The starting design is a 65-residue minibinder that lays two helices against cytochrome c from Oceanospirillum. Its structures and the binding effects described here, however plausible, are computed rather than measured.

Target sequence: MLILSLFLVGSVSAADYADPSVATQARQDQFEDIKASFKQLRFILIQDEFDAVSARAEADKLAALSQPLLEMFRVRSDHGNTKALGRIWDSWPRFEAQMLKFVELTEKTAESLEYANQEDARMYIDQAAKSCKSCHRFFKKR

Starting binder: MEGLSPEEREEAEDEMEPMMPRISEALRRSKLVREAGEEDSPFYLSEEQRERLVQRYRRFLDLIY

This is the structural model for those sequences.
């Protein structure tokens, strides 16, 4: 029975993030991938002759990486090895709104690149970066 | 950035992030006026000037991320 339960737990669900230590590790790993994708995409998008295929692929990856972030924060997990401040959970509606805005901006960036619209993609990714910075100043330890 | 304290890194990022949209906008305007043939425009950038801005932008990305 326990062995079968372990196999079923290999299918990720919202319940996996109910454990604060699991949630903390998951979002740290996720943010490393998000930062790498964000960096690459912003550099591609400022090129005069931009690589639209690579930009679309990177934007799709960034949006997919960003979509589950809110669930990784849902359970209070501001203790242990984490830079998350308790303010996240003390002011959850504000944090939720900021995270949903970030996710929406990554999705709009990817949608813009469906039609190779470099100008709109630049605008949305810059807004996403600004949202990211604003969130960090209020919700993340130094 | 390896030799910067957390406070020094945060201050550097605060200075750099506002500059990045300004570089992006300068590159965008430069492309528009070049495609329009407006070489007398104040927004015109030579290829060398464009490459310097691209490399500055890359340096900022390396420092932030």
């Amino acid at each position: 029975m326990l062995i079968l339960s372990l196999f079923l737990v290999g299918s990720v669900s919202a319940a996996d993030y109910a454990d604060p230590s699991v949630a903390t590790q998951a979002r740290q790993d996720q943010f490393e991938d998000i930062k790498a994708s964000f960096k690459q995409l912003r550099f591609i998008l400022i090129q005069d002759e931009f690589d639209a295929v690579s930009a679309r692929a990177e934007a799709d990856k960034l949006a997919a990486l960003s979509q589950p972030l809110l669930e990784m924060f849902r359970v209070r997990s501001d203790h242990g090895n984490t830079k998350a401040l308790g303010r996240i959970w003390d002011s959850w509606p504000r944090f939720e709104a900021q995270m949903l805005k970030f996710v929406e901006l990554t999705e709009k960036t990817a949608e813009s690149l469906e039609y190779a619209n470099q100008e709109d993609a630049r605008m949305y990714i810059d807004q996403a970066a600004k949202s990211c910075k604003s969130c960090h100043r209020f919700f993340k330890k130094r | 950035m390896e030799g910067l304290s957390p406070e020094e890194r945060e201050e550097a990022e605060d200075e750099m992030e506002p500059m990045m949209p300004r570089i992006s906008e300068a590159l965008r305007r430069s492309k528009l006026v070049r495609e329009a043939g407006e070489e007398d425009s104040p927004f015109y950038l030579s290829e060398e000037q464009r490459e310097r801005l691209v490399q500055r932008y890359r340096r900022f990305l390396d420092l932030i991320y």

Along the binder's first helix, Glu10, Glu13, Asp14 and Glu17 pair with the target's basic Arg142, Lys133, Arg137 and Arg42. Further on the charges reverse, with binder Arg28 and Arg34 meeting target Glu119 and Asp48. The second helix sets Val54, Tyr57 and Leu61 against a patch formed by target Phe43, Ile46 and the stem of Arg42, and Tyr65 follows in the terminal loop. Each trial makes several substitutions in the baseline, the best binder so far, so its outcome belongs to the whole set.

Trial 1 introduces S24G, R28K, R58L and L61V, a large predicted setback for binding. The variant cannot be placed reliably on the target, so only the old contacts offer clues. Leu61 lies against target Lys39, Arg42 and Phe43, and Arg58 against Phe43. Shorter side chains may leave that surface uncovered, while glycine may weaken the first helix.

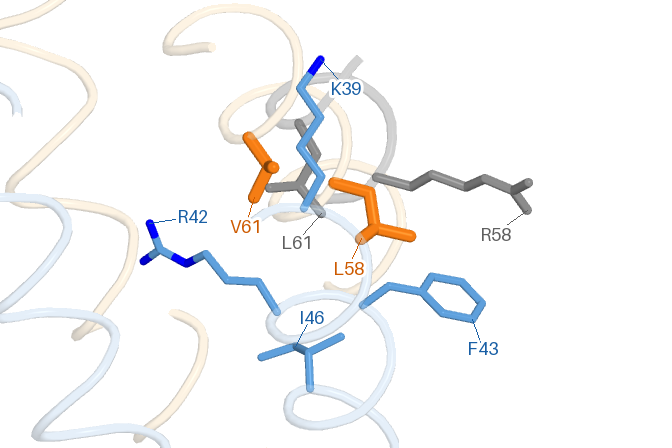
L61V and R58L near target Lys39, Arg42, Phe43 and Ile46, with old side chains gray, new ones orange and target residues blue. Throughout, dashed lines are the polar contacts of just the one model drawn; some don't hold up in repeat predictions, and the text doesn't count them.

In trial 2, D14M, L27W and Y65K appear to leave the modeled binder much worse at binding. Again the model finds no dependable arrangement. Methionine cannot keep Asp14's salt bridges to target Lys133 and Arg137, and lysine puts positive charge where Tyr65 lies among target Lys35, Phe38, Lys39 and Arg42.

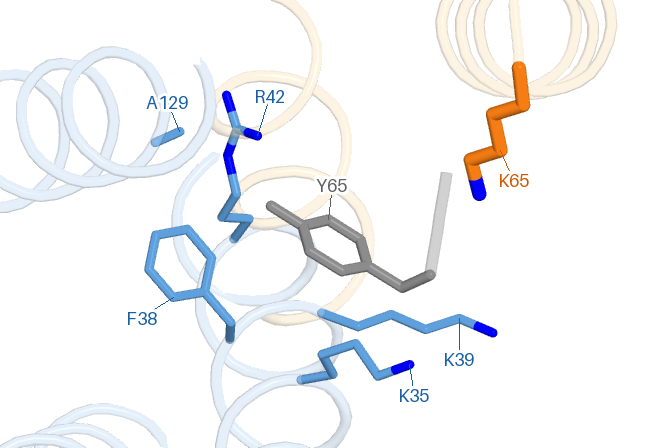
Y65K, overlaid on the baseline pose, near target Lys35, Phe38, Lys39 and Arg42.

The variant in trial 3, with E13T, E17S, S24A and R34Q, is expected to bind far less tightly than the baseline. Its position is uncertain, but the chemistry is suggestive: neutral residues replace the binder's salt-bridge partners for target Lys133, Arg42 and Asp48.

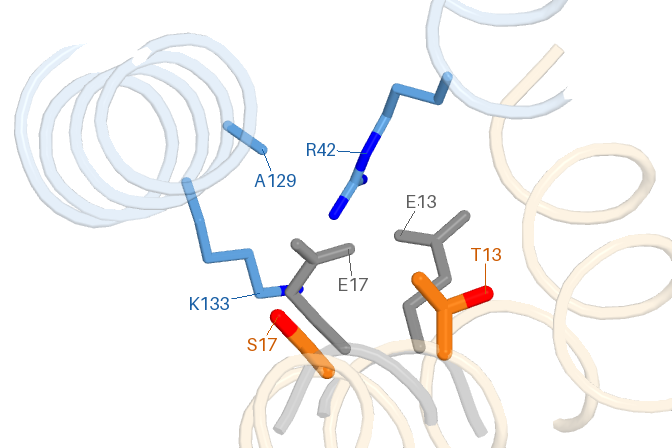
E17S and E13T, overlaid on the baseline pose, near target Arg42, Ala129 and Lys133.

When M16I, P21F and S30H are modeled in trial 4, the complex is stabilized. Pro21 rests only on target Asp126, whereas Phe21 also covers Ala129 and Lys130. The ring probably buries more surface, and removing a proline may regularize the helix. Ile16 has no lasting contact, and His30 only grazes target Asp48. Elsewhere, binder Pro6 and Ser24 gain contacts while Met20 and Arg50 lose some. Phe21 is the likeliest contributor, though it is not tested alone, and all three substitutions enter the baseline.

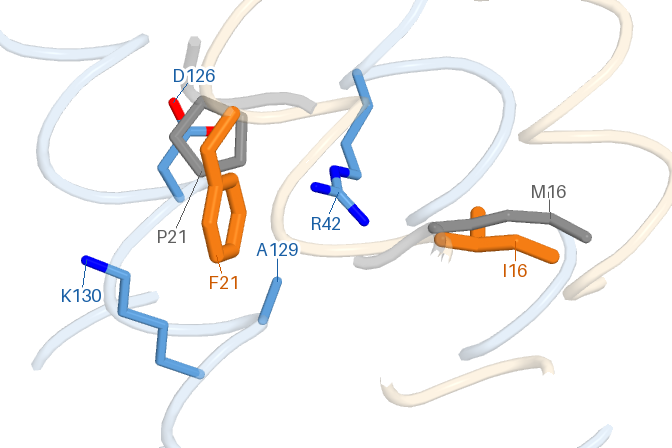
P21F and M16I with target Arg42, Asp126, Ala129 and Lys130.

Trial 5 brings D14Y, Y57W and L61M, predicted to be a major setback. Tyr14 touches target Arg137 but gives up the aspartate's salt bridges. Trp57 reaches target Phe43 yet loses the tyrosine's hydrogen bond to Arg42, as does the unchanged Tyr65, and Met61 no longer meets Phe43. Extra bulk seems a poor exchange for these polar contacts.

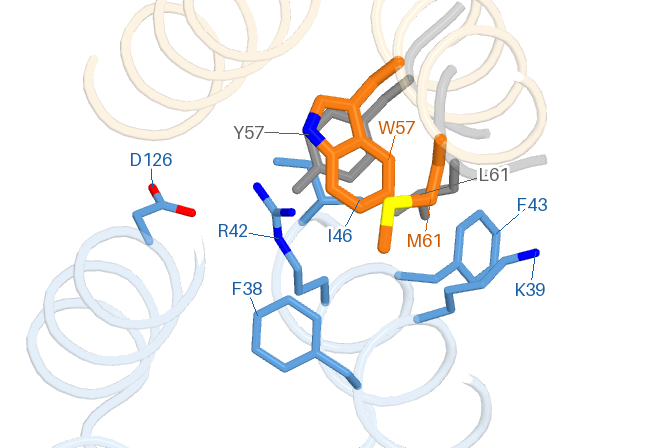
Y57W and L61M with target Lys39, Arg42, Phe43 and Ile46.

In the model for trial 6, E7Y, M20W, F21D and Y65D leave the binder far worse at binding. No convincing pose emerges. Aspartates replace the aromatic rings that cover target surface at positions 21 and 65, and Asp21 could also be repelled by target Asp126.

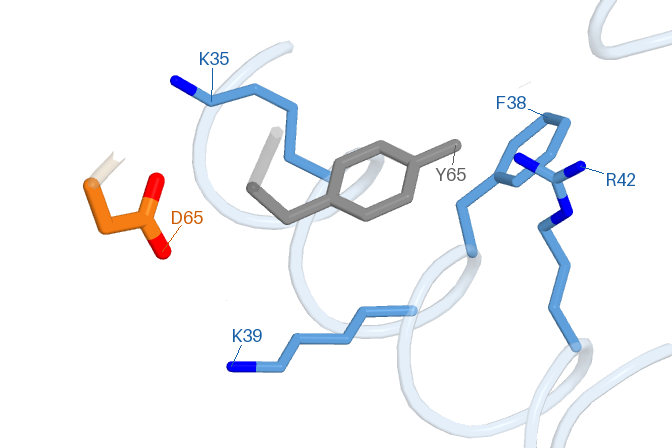
Y65D, overlaid on the baseline pose, near target Lys35, Phe38, Lys39 and Arg42.

With E10D, L32P and Y65E, the trial 7 variant is expected to bind less tightly than the baseline. The shorter Asp10 loses the salt bridges to target Arg137 and Arg142. Glu65 merely brushes target Lys35, giving up the tyrosine's packing and its hydrogen bond to Arg42, so a complementary charge seems no substitute for the ring. Pro32 may also distort the helix, since neighboring Lys31 loses its hydrogen bond to the backbone of target Asp48.

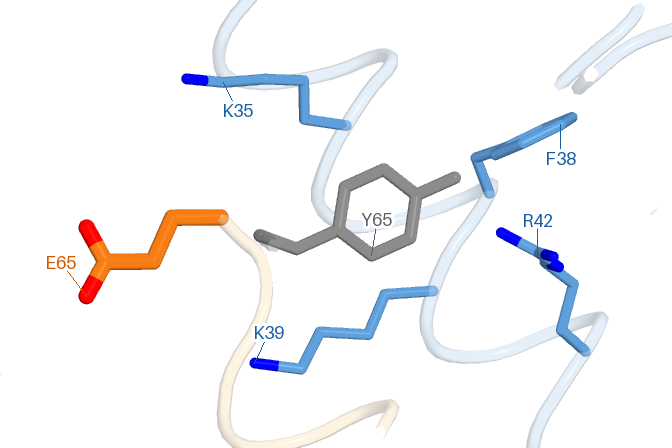
Y65E with target Lys35, Phe38, Lys39 and Arg42.

Modeling E17G, K31Y and V54T in trial 8 strongly destabilizes the complex. Gly17 gives up the salt bridge to target Arg42. Tyr31 leans on target Glu119 in place of the lysine's hydrogen bonds to Asp48 and Gln118. Thr54 leaves target Phe43 and Ile46 for Gln47: it is about the size of valine, but its hydroxyl probably suits the nonpolar patch less well.

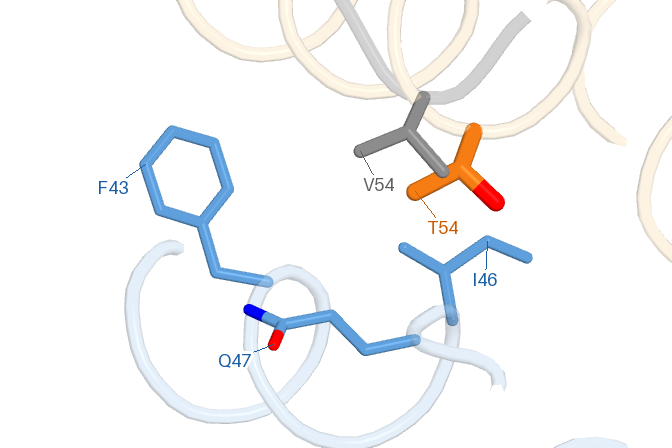
V54T with target Phe43, Ile46 and Gln47.

Trial 9 introduces P18E, L32K, R56Q and D62N, a predicted improvement for binding. Asn62 hydrogen-bonds to target Lys39 where Asp62 forms a salt bridge. Glu18 and Gln56 make no persistent contact, and Lys32, like the leucine, only skims target Glu119. These contacts do not explain the gain, though replacing Pro18 may steady the helix. All four substitutions are carried forward.

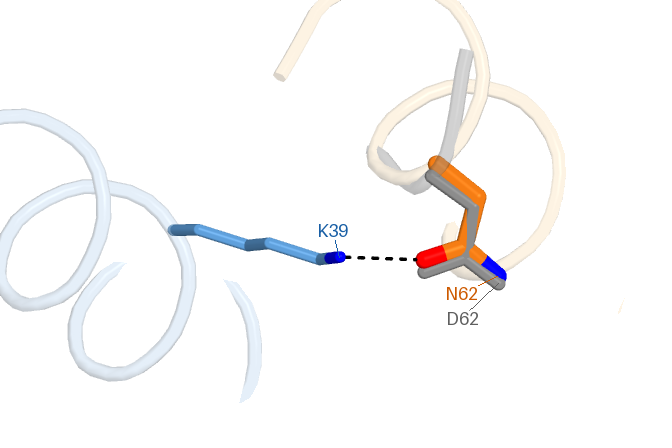
D62N with target Lys39.

In trial 10, E10R, E17Y and L61I appear to make the modeled binder much worse at binding. Arg10 sets a like charge beside target Arg137, where the glutamate forms a salt bridge. Tyr17 still touches target Lys133 but cannot pair with Arg42. Ile61, like methionine earlier, keeps target Lys39 and Arg42 and loses Phe43, which suggests that leucine's shape matters.

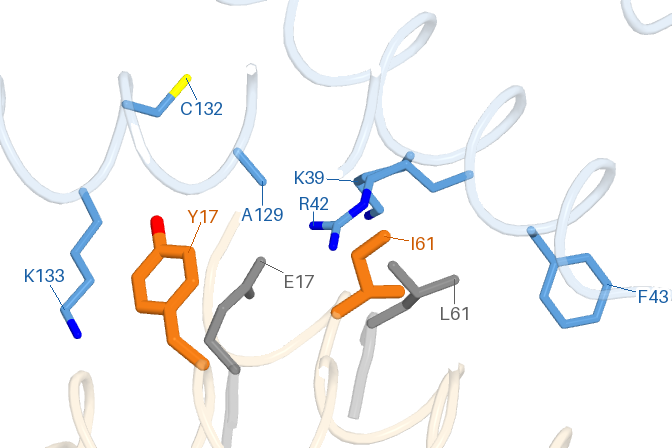
L61I and E17Y with target Lys39, Arg42, Phe43 and Lys133.

The E7W, L27I and K32R variant of trial 11 is predicted to bind far less tightly than the baseline. Locally little changes: Ile27 keeps the leucine's contact with target Ile46, Trp7 grazes target Arg142, and Arg32 has no stable partner. However, binder Arg28 loses its salt bridge to target Glu119, and Lys31 and Arg50 lose contacts with target Asp48. The helix may have shifted, but the cause is unclear.

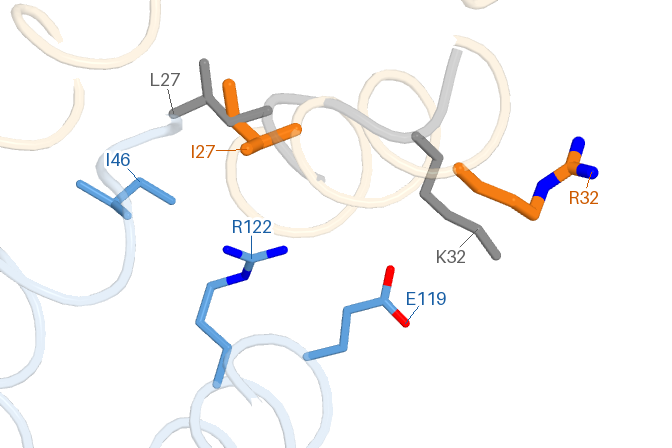
L27I and K32R with target Ile46, Glu119 and Arg122.

When trial 12 models S24L, K31Y, R50I and Y65H, the complex is greatly destabilized. Leu24 packs against target Arg122 and Asp126 but loses the serine's hydrogen bonds to them. Tyr31 hydrogen-bonds to target Asp48 while letting go of Gln118, and Ile50 scarcely reaches Asp48. His65 retains only target Lys39, so a smaller ring seems unable to do the tyrosine's work.

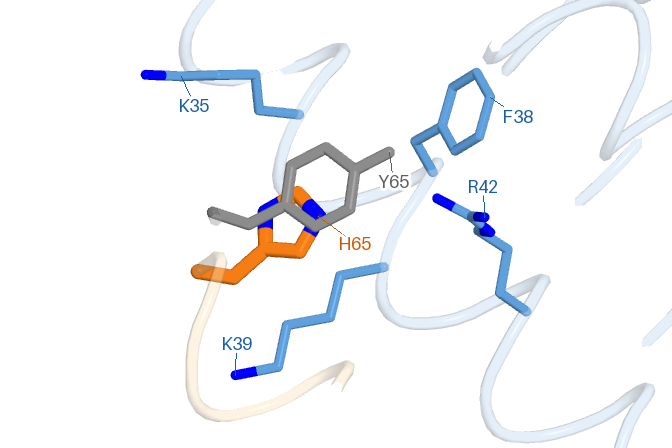
Y65H with target Lys35, Phe38, Lys39 and Arg42.

Trial 13 combines E10L, L27N, K31R and Y57F, a severe predicted setback. Where this variant would sit is unresolved. Phe57 lacks the hydroxyl that bonds to target Arg42, Asn27 puts a polar group where leucine meets target Ile46, and Leu10 removes a charge facing target Arg137 and Arg142.

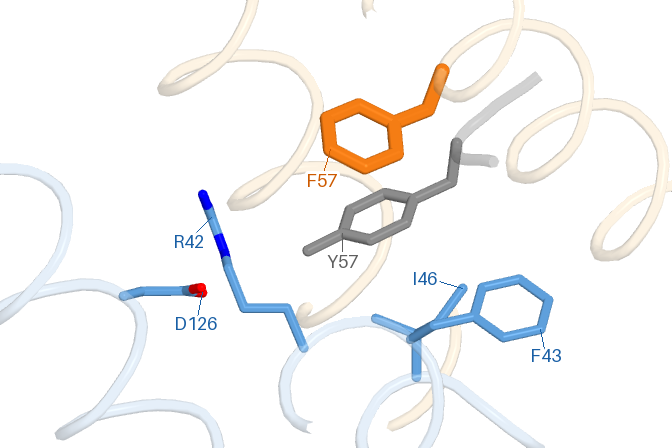
Y57F, overlaid on the baseline pose, near target Arg42, Phe43 and Ile46.

In trial 14, E10L, D14E, F21L and K31R leave the modeled binder about as good at binding as before. Leu10 keeps packing on target Arg137 without the salt bridges, Glu14 pairs with Arg137 alone, and Leu21 retains only target Asp126. Gains may offset these losses, as binder Glu13 pairs with target Lys133. Arg31 also bonds to the backbone of target Ile46 and takes over the Glu119 salt bridge from Arg28, although it approaches the like-charged target Arg122.

The baseline is unchanged. Because E10L and K31R are tolerated here, suspicion for trial 13 falls more on L27N and Y57F.

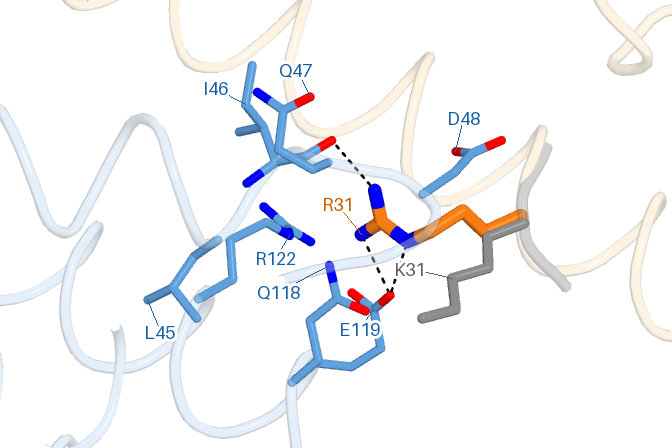
K31R with target Ile46, Asp48, Glu119 and Arg122.

The trial 15 variant, carrying P6Y, E10Y and R34N, is expected to bind less tightly than the baseline. Tyr6 rests on target Arg142 just as proline does, while Tyr10 loses the glutamate's contacts. Asn34, short and neutral, gives up the salt bridges to target Asp48 and Glu49. Charge pairs thus disappear at both ends of the helix with no evident compensation.

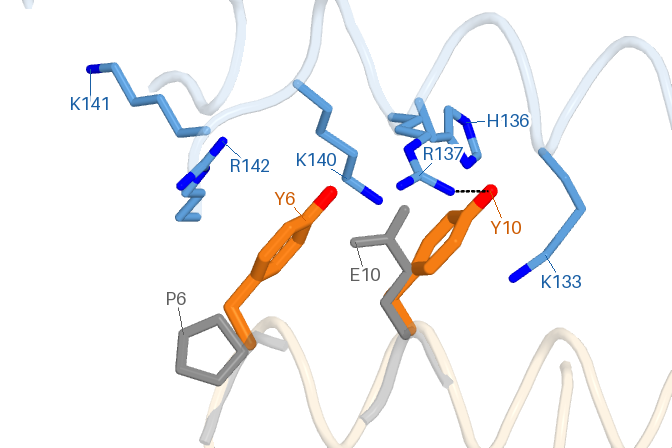
E10Y and P6Y with target Lys133, Arg137 and Arg142.

Modeling E10Y, R34S, V54L and N62D in trial 16 sharply destabilizes the complex. Tyr10 now touches target Arg137, but the salt bridges from positions 10 and 34 are again missing, and Asp62 restores the one to target Lys39. Leu54 keeps target Ile46 and loses Phe43, while neighboring Tyr57 stops packing on Arg42 and Phe43. The larger leucine may disturb the fit of the second helix.

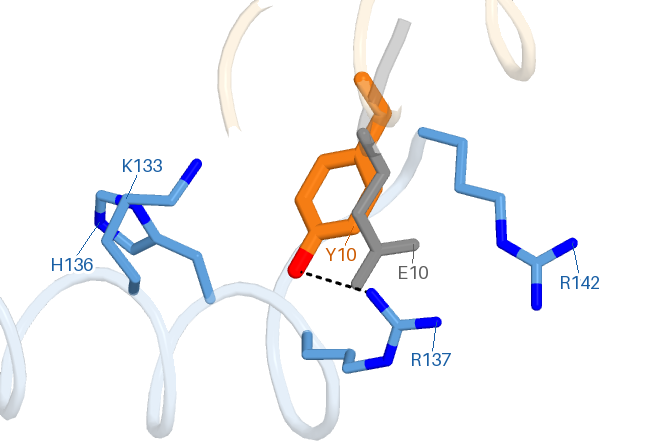
E10Y with target Lys133, Arg137 and Arg142.

Trial 17 introduces P6W, E17W, R28Q and Y65I, predicted to be a large setback. Trp6 adds no new partner. Trp17 covers target Ala129 and Lys133 at the cost of the Arg42 salt bridge, and Gln28 trades its pairing with target Glu119 for packing on Arg122. Ile65 keeps only target Lys39. Target Arg42 thereby loses its polar contacts from both position 17 and position 65, a plausible source of the decline.

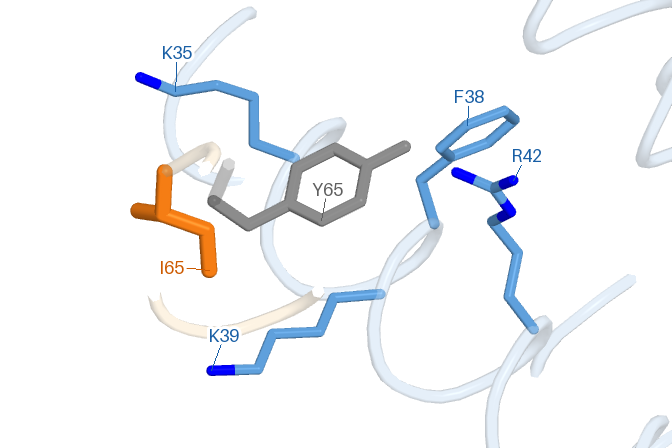
Y65I with target Lys35, Phe38, Lys39 and Arg42.

The best design overall comes from trial 9. It carries M16I, P18E, P21F, S30H, L32K, R56Q and D62N, and is predicted to bind far better than the starting design, with a confidently modeled interface.

Final binder: MEGLSPEEREEAEDEIEEMMFRISEALRRHKKVREAGEEDSPFYLSEEQRERLVQQYRRFLNLIY

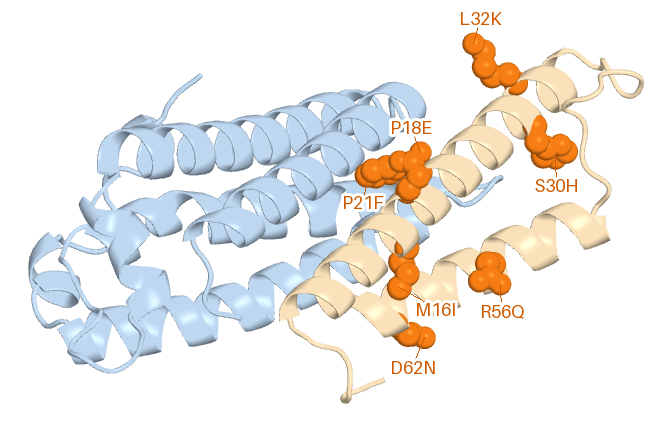
The final complex, with the target pale blue, the binder pale orange and side chains that differ from the start as orange spheres.

The predictions favor a binder that surrounds target Arg42 with an acid at position 17 and tyrosines at 57 and 65, whose rings pack while their hydroxyls hydrogen-bond. Beside these, target Phe43 and Ile46 appear to want closely fitted nonpolar residues: Leu27, Val54 and Leu61. Every set that alters one of these positions fares worse, even with conservative replacements, although none is tested alone.

Along the first helix, the favored pattern is an acid at 14 for the target's Lys133 and Arg137, a hydrophobic residue at 21, and serine at 24 for target Arg122 and Asp126. Basic residues at 28, 31 and 34 suit the target's Glu119, Asp48 and Glu49. There is some latitude, since Leu10, Glu14, Leu21 and Arg31 are tolerated together in place of Glu10, Asp14, Phe21 and Lys31. Both improvements also remove a proline from within this helix. The predictions argue against exchanging salt bridges for aromatic bulk, placing positive charge beside the target's basic residues, and making the nonpolar contacts polar.